Biochemist: The starting design is an 82-residue minibinder: NNAINALVSAQELFEYFMILSLAARKFAGKDREKAEIALELLRFLYDVVKDYDPKTPDDREMIEIILKKLKKLIEYMERVLG

Its target is a site-specific integrase from Bacillaceae: MNKEKLEKIKLYIQNSKSMNTQRSYASDWRHFTEWCKLNGQDPLPASASTICLYLSELATTHKYSTIKRRVSSINIAHKFKHHLPPSKEVEVQALLEGIKREIGIRQEPKKALLLQVLPA

In silico complex, binder last:
């Protein structure tokens, strides 16, 4: 009985296009929890220092939009357990601003070269 | 009992809870048919989670929170759809 219920949950989630965004949040959350396990960190509640370590590592290889989506998934999980969303912590906000500037510098010069027409 | 624990982890149950909770809240007041399906799946998840036997203190805390939140969300959805 409950095995069949579990299978119905899995099949509906897997096949529902209307849950694509929700599945993406859960997938992003799993990435964070797996990272925490590998790095000896507690994912829920995650400390500001844990979040900053995770985001600093992502910033070396990921776009800012990806980092924002990962923060959103972490905030959602924290809200479910009535913890303060990590993005409310001053340390995390400061790091996100620093990451935004660093990634923007790294990407804007390349984009400018690709998109700008040099004086012919 | 043991059958459920062989098929799913506490982490997976939290992921299903996250997905279905977000879906139910999205559909409530917008798409009655999808909201009713989400409610049915929330009831199924409640029964599945209730049968899960957490093996660590961390998993036990997670399961207890999931059950509490599911019960409240199911009651909310029943009122909205009733």
């Amino acid at each position: 009985m409950n095995k069949e219920k579990l299978e119905k949950i899995k099949l509906y989630i897997q096949n529902s296009k209307s849950m694509n965004t929700q599945r993406s949040y859960a997938s992003d959350w799993r990435h964070f929890t797996e990272w925490c396990k590998l790095n000896g960190q507690d994912p829920l509640p995650a400390s500001a220092s844990t979040i900053c370590l995770y985001l600093s590592e992502l910033a070396t290889t990921h776009k800012y939009s990806t980092i924002k989506r990962r923060v959103s998934s972490i905030n959602i999980a924290h809200k479910f357990k009535h913890h303060l969303p990590p993005s409310k912590e001053v340390e995390v906000q400061a790091l996100l601003e620093g990451i935004k500037r660093e990634i923007g510098i790294r990407q804007e010069p390349k984009k400018a070269l690709l998109l700008q027409v040099l004086p012919a | 009992n043991n059958a459920i624990n062989a098929l799913v982890s506490a982490q997976e149950l939290f992921e299903y809870f996250m997905i279905l909770s977000l879906a139910a809240r999205k559909f409530a007041g917008k798409d009655r048919e999808k909201a009713e399906i989400a409610l049915e799946l929330l009831r199924f998840l409640y029964d599945v989670v209730k049968d899960y036997d957490p093996k660590t203190p961390d998993d036990r805390e997670m399961i207890e929170i999931i059950l509490k939140k599911l019960k409240k969300l199911i009651e909310y959805m029943e009122r909205v759809l009733g």

How does the binder sit?

Structural biologist: Its helix 2 lies across the target, from L6 and I13 to W29 and F80. Helices 1 and 3 meet the target's N-terminal helix, while helix 4 reaches target F80 through H82. All structures and outcomes here are predictions, with no measurements behind them.

Biochemist: Each trial builds on the best design so far, the parent. What happens with I4T and D51N?

Structural biologist: Binder I4 rests against target N2, and D51 hydrogen-bonds to it. The pair is predicted to be very harmful, leaving no reliable binding pose. A looser hold on the target's N-terminus may explain it, though neither replacement is isolated.

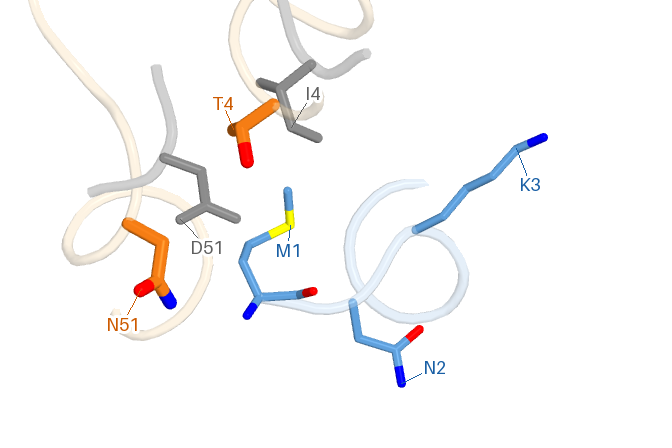
Binder I4T and D51N, with old side chains gray, new ones orange, and target M1, N2 and K3 blue. In every panel, a dashed line is a polar contact in that particular model; a bond that most other predictions lack is treated as absent in the text.

Biochemist: What about M18V in helix 2?

Structural biologist: Binder M18 nestles among target Y25, A26, W29, A77 and F80. Valine is predicted to be harmful, and the binder's placement becomes uncertain. A short, branched side chain probably cannot reach into that hydrophobic pocket as methionine does.

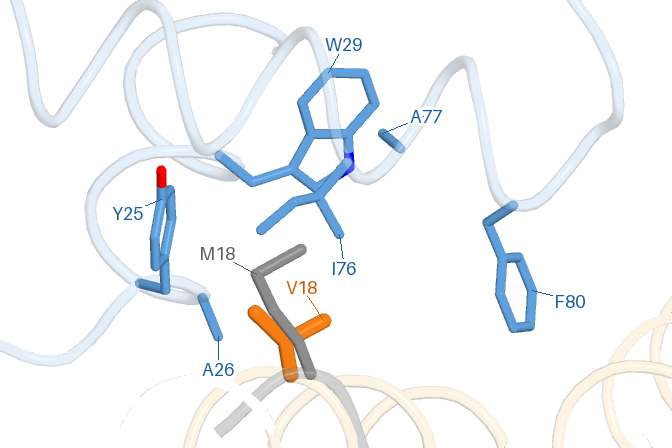
Binder M18V among target Y25, A26, W29, I76, A77 and F80.

Biochemist: And F17R, next door?

Structural biologist: Binder F17 lies against target F80. This replacement is predicted to be harmful, with no dependable pose. Charged arginine is presumably a poorer partner for that nonpolar ring.

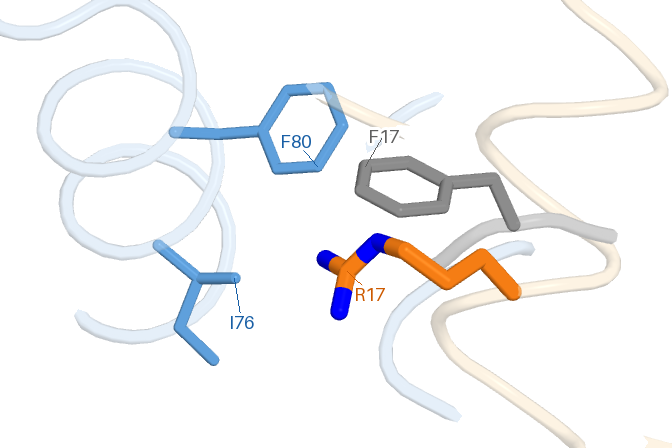
Binder F17R near target I76 and F80.

Biochemist: How does I37K fare in helix 3?

Structural biologist: Binder I37 touches target Y12. Lysine is predicted to be helpful and joins the parent. It still meets Y12, perhaps using its hydrocarbon stem while its charge faces water. Elsewhere, binder F14, M18 and A23 gain contacts with target F80, I76 and Q22 respectively, while binder L22 leaves F80.

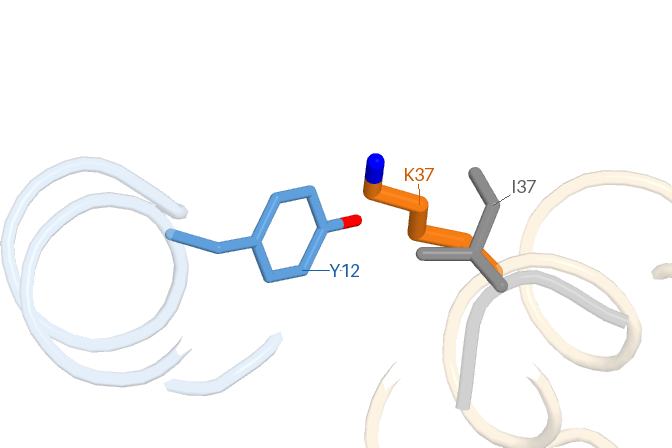
Binder I37K beside target Y12.

Biochemist: What does K69F do in helix 4?

Structural biologist: Binder K69 leans on target H82 and hydrogen-bonds to it. Phenylalanine is predicted to be strongly harmful, and no convincing complex emerges. Its ring cannot supply that bond and may fit poorly there.

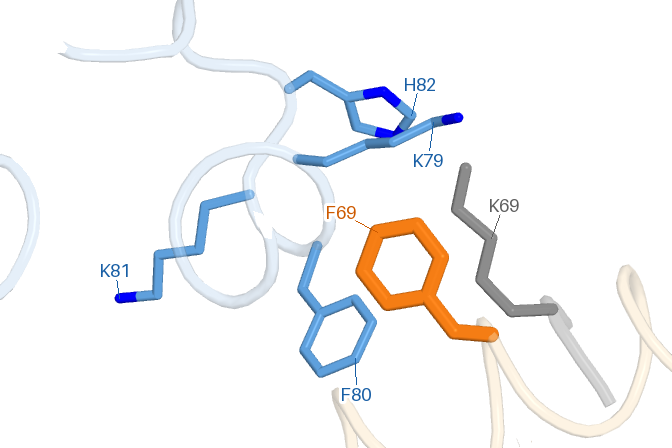
Binder K69F near target K79, F80, K81 and H82.

Biochemist: Suppose F17Y comes with F44Q?

Structural biologist: Binder F17 meets target F80, while F44, in helix 3, lies along target K5, K8 and I9. Together they are predicted to be helpful, and both carry forward. Each new residue keeps those partners, and binder I65 and I66 now reach F80. Tyrosine preserves the ring, and glutamine may suit the nearby lysines, but this trial alone cannot assign credit.

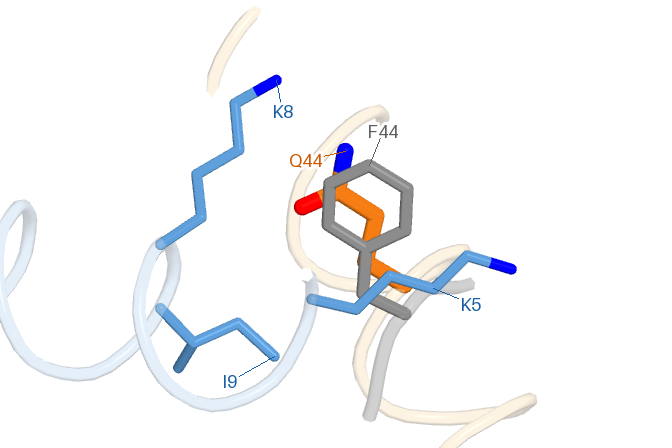
Binder F44Q alongside target K5, K8 and I9.

Biochemist: Then A23S with Q44D?

Structural biologist: Binder A23, in helix 2, touches target M19 and Q22; Q44 touches target K5, K8 and I9. The combination is predicted to be very harmful, without a trustworthy pose. Serine may be too polar beside M19, and aspartate too short and charged to cover I9. Both also favor helices less.

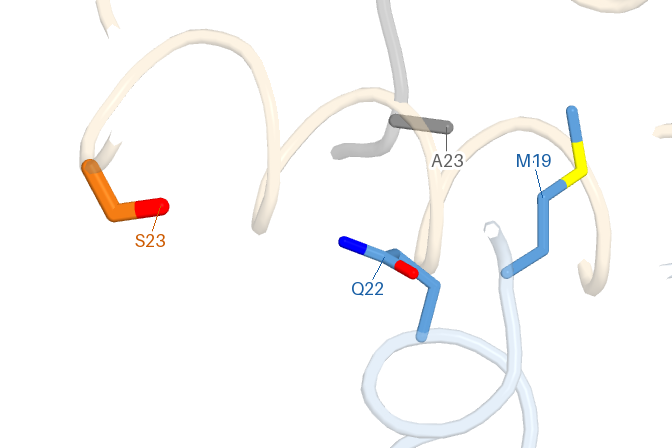
Binder A23S, overlaid on the parent's pose, near target M19 and Q22.

Biochemist: How about V48L with I66Y?

Structural biologist: Binder V48, in helix 3, contacts target K5 and L6; I66, in helix 4, contacts target F80. These are predicted to be strongly harmful together. Both keep their partners, and L48 adds target N2. However, binder D47 loses its backbone hydrogen bond with N2, Q44 loses target I9, and A23 loses target Q22. The extra bulk may displace the binder.

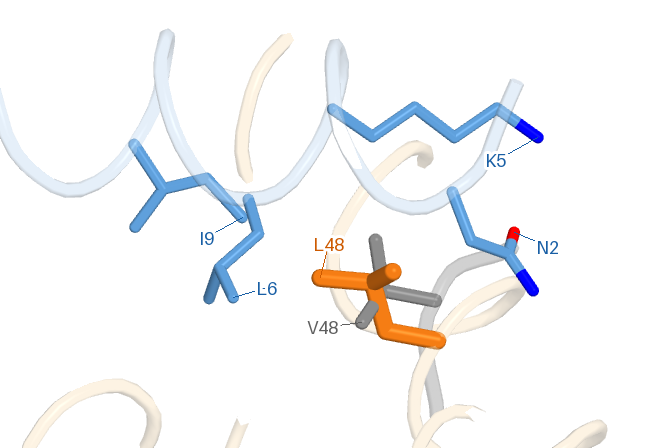
Binder V48L beside target N2, K5, L6 and I9.

Biochemist: And E15V with L22A, both in helix 2?

Structural biologist: Binder E15 touches target A26 and forms a salt bridge with R30; binder L22 rests on target Q22 and Y25. The pair is predicted to be very harmful, and the pose is unresolved. Removing a charge and trimming a hydrophobic side chain could each contribute.

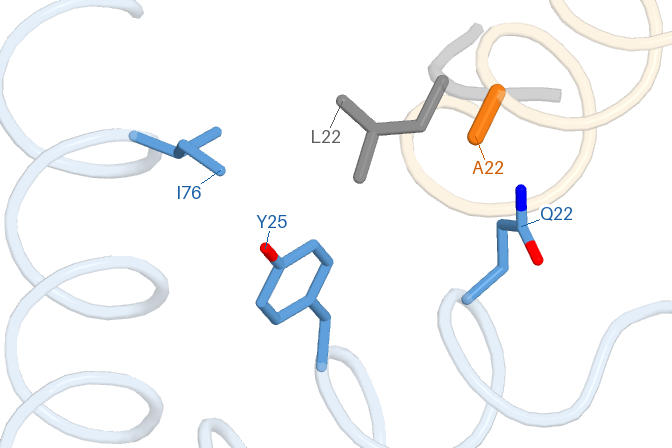
Binder L22A near target Q22, Y25 and I76.

Biochemist: What if Q44F restores the starting residue?

Structural biologist: Binder Q44 lies along target K5, K8 and I9. Reverting is predicted to be harmless but no improvement, so glutamine stays. Phenylalanine touches the same residues, and the tie suggests that F17Y supplies the earlier pair's benefit.

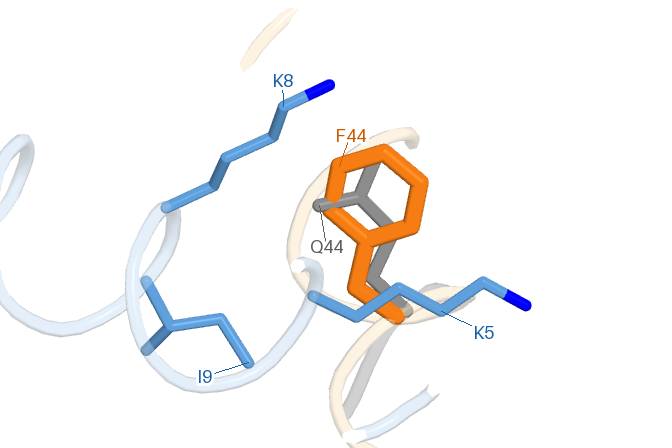
Binder Q44F alongside target K5, K8 and I9.

Biochemist: What comes of E12D with I66M?

Structural biologist: Binder E12, in helix 2, only grazes target R30, and I66 touches target F80. These replacements are predicted to be helpful, and both enter the parent. D12 forms a salt bridge with R30, M66 keeps F80, and binder E61 and I65 gain contact with target K81. The shorter acid may position its charge better, or flexible methionine may settle helix 4; their effects are not separated.

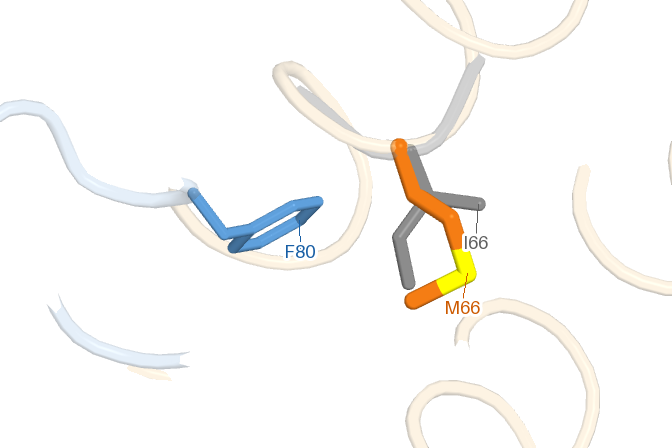
Binder I66M beside target F80.

Biochemist: And A23S with Q44D on this parent?

Structural biologist: Binder A23 still meets target M19 and Q22, while Q44 meets target K5 and I9. Again the pair is predicted to be very harmful, with no credible placement. The gains elsewhere apparently cannot compensate.

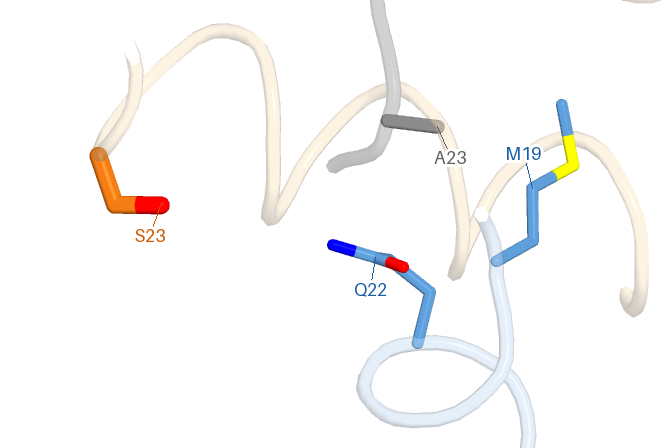
Binder A23S, superimposed on the parent's pose, beside target M19 and Q22.

Biochemist: What about I65M in helix 4?

Structural biologist: Binder I65 sits against target F80 and K81. Methionine is predicted to be harmless, about level with the parent, which stays. It keeps F80 and trades K81 for target H82, plausibly an even exchange.

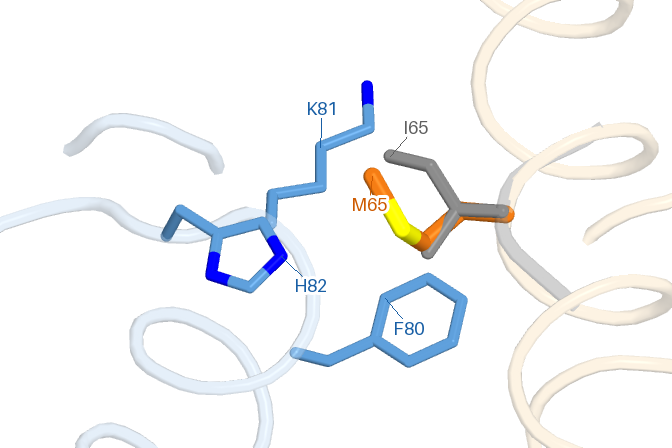
Binder I65M near target F80, K81 and H82.

Biochemist: How do F14D and E61R fare?

Structural biologist: Binder F14, in helix 2, contacts target W29, A77 and F80; E61, in helix 4, forms a salt bridge with target K81. This trial is predicted to be strongly harmful. D14 now pairs with K81, R61 has no lasting contact, and binder D12 loses its bridge to target R30. The new ion pair probably cannot repay the lost aromatic packing, and arginine may repel K81.

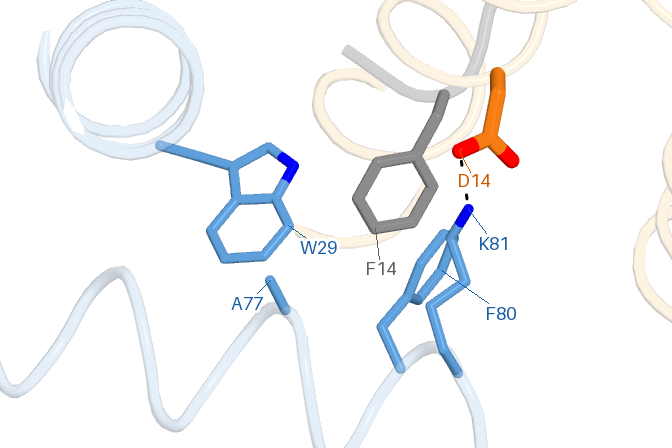
Binder F14D among target W29, A77, F80 and K81.

Biochemist: And D47P in helix 3?

Structural biologist: Binder D47 forms a salt bridge with target K5. Proline is predicted to be harmless, without a gain, and is not kept. It rests against K5 instead. Proline often disrupts helices, and the contacts do not explain this tolerance.

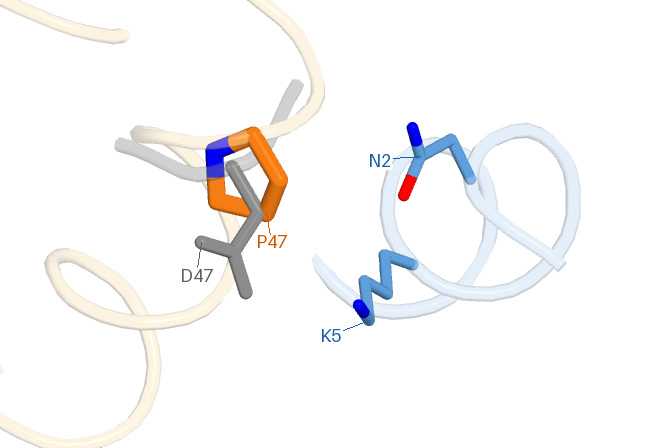
Binder D47P near target N2 and K5.

Biochemist: What does I65E do?

Structural biologist: Binder I65 touches target F80 and K81. Glutamate is predicted to be harmless, changing little, so isoleucine stays. E65 keeps F80 and hydrogen-bonds to target H82, suggesting that this position accepts varied side chains that reach F80.

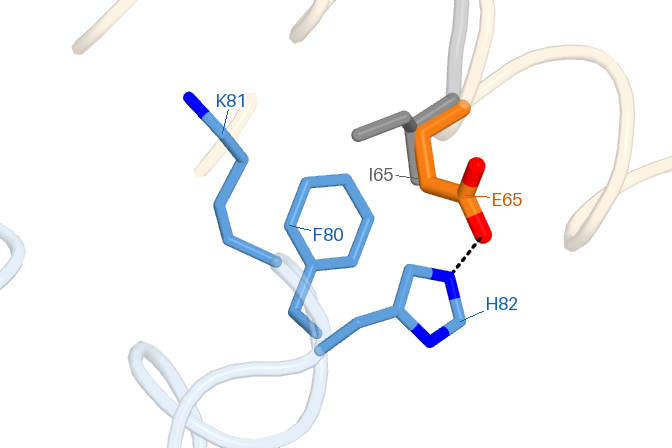
Binder I65E beside target F80, K81 and H82.

Biochemist: And I4F with A23S?

Structural biologist: Binder I4, in helix 1, contacts target N2 and K3; A23 contacts target M19 and Q22. The pair is predicted to be very harmful, leaving the pose uncertain. Every trial containing A23S fares badly, which casts suspicion on serine, but it never appears alone, and the bulkier F4 may also interfere.

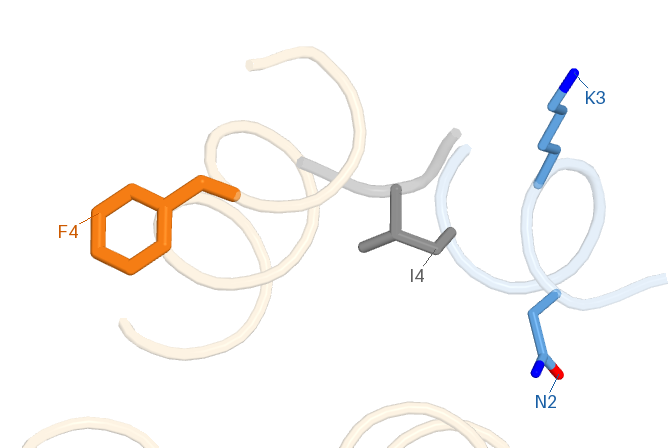
Binder I4F, overlaid on the parent's pose, near target N2 and K3.

Biochemist: Which design comes out best overall?

Structural biologist: The one carrying E12D, F17Y, I37K, F44Q and I66M. It is predicted to be far better than the start, with a confidently modelled interface: NNAINALVSAQDLFEYYMILSLAARKFAGKDREKAEKALELLRQLYDVVKDYDPKTPDDREMIEIMLKKLKKLIEYMERVLG

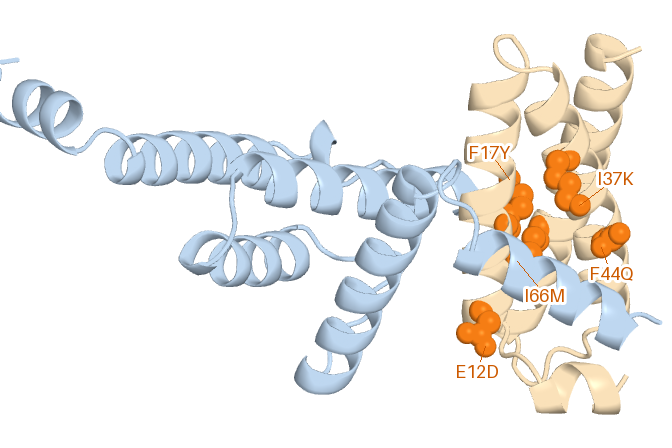
The final complex, with the target pale blue, the binder pale orange, and side chains differing from the start as orange spheres.

Biochemist: So what does this target want from a binder?

Structural biologist: The predictions favor a hydrophobic face on helix 2: aromatic F14 and long M18 against target W29 and its neighbors, and a ring at 17, apparently best as tyrosine, against target F80. Around that face, they favor binder acids D12 and E15 near target R30, E61 near target K81, and lysines at binder 37 and 69. Binder 44 accepts glutamine or phenylalanine, and 47 and 65 tolerate the replacements tried.

They disfavor arginine at binder 17, valine at 18 and phenylalanine at 69. On paired evidence only, they also favor keeping binder I4, L22, small A23, V48 and D51, and avoiding aspartate at 14 or 44, arginine at 61 and tyrosine at 66.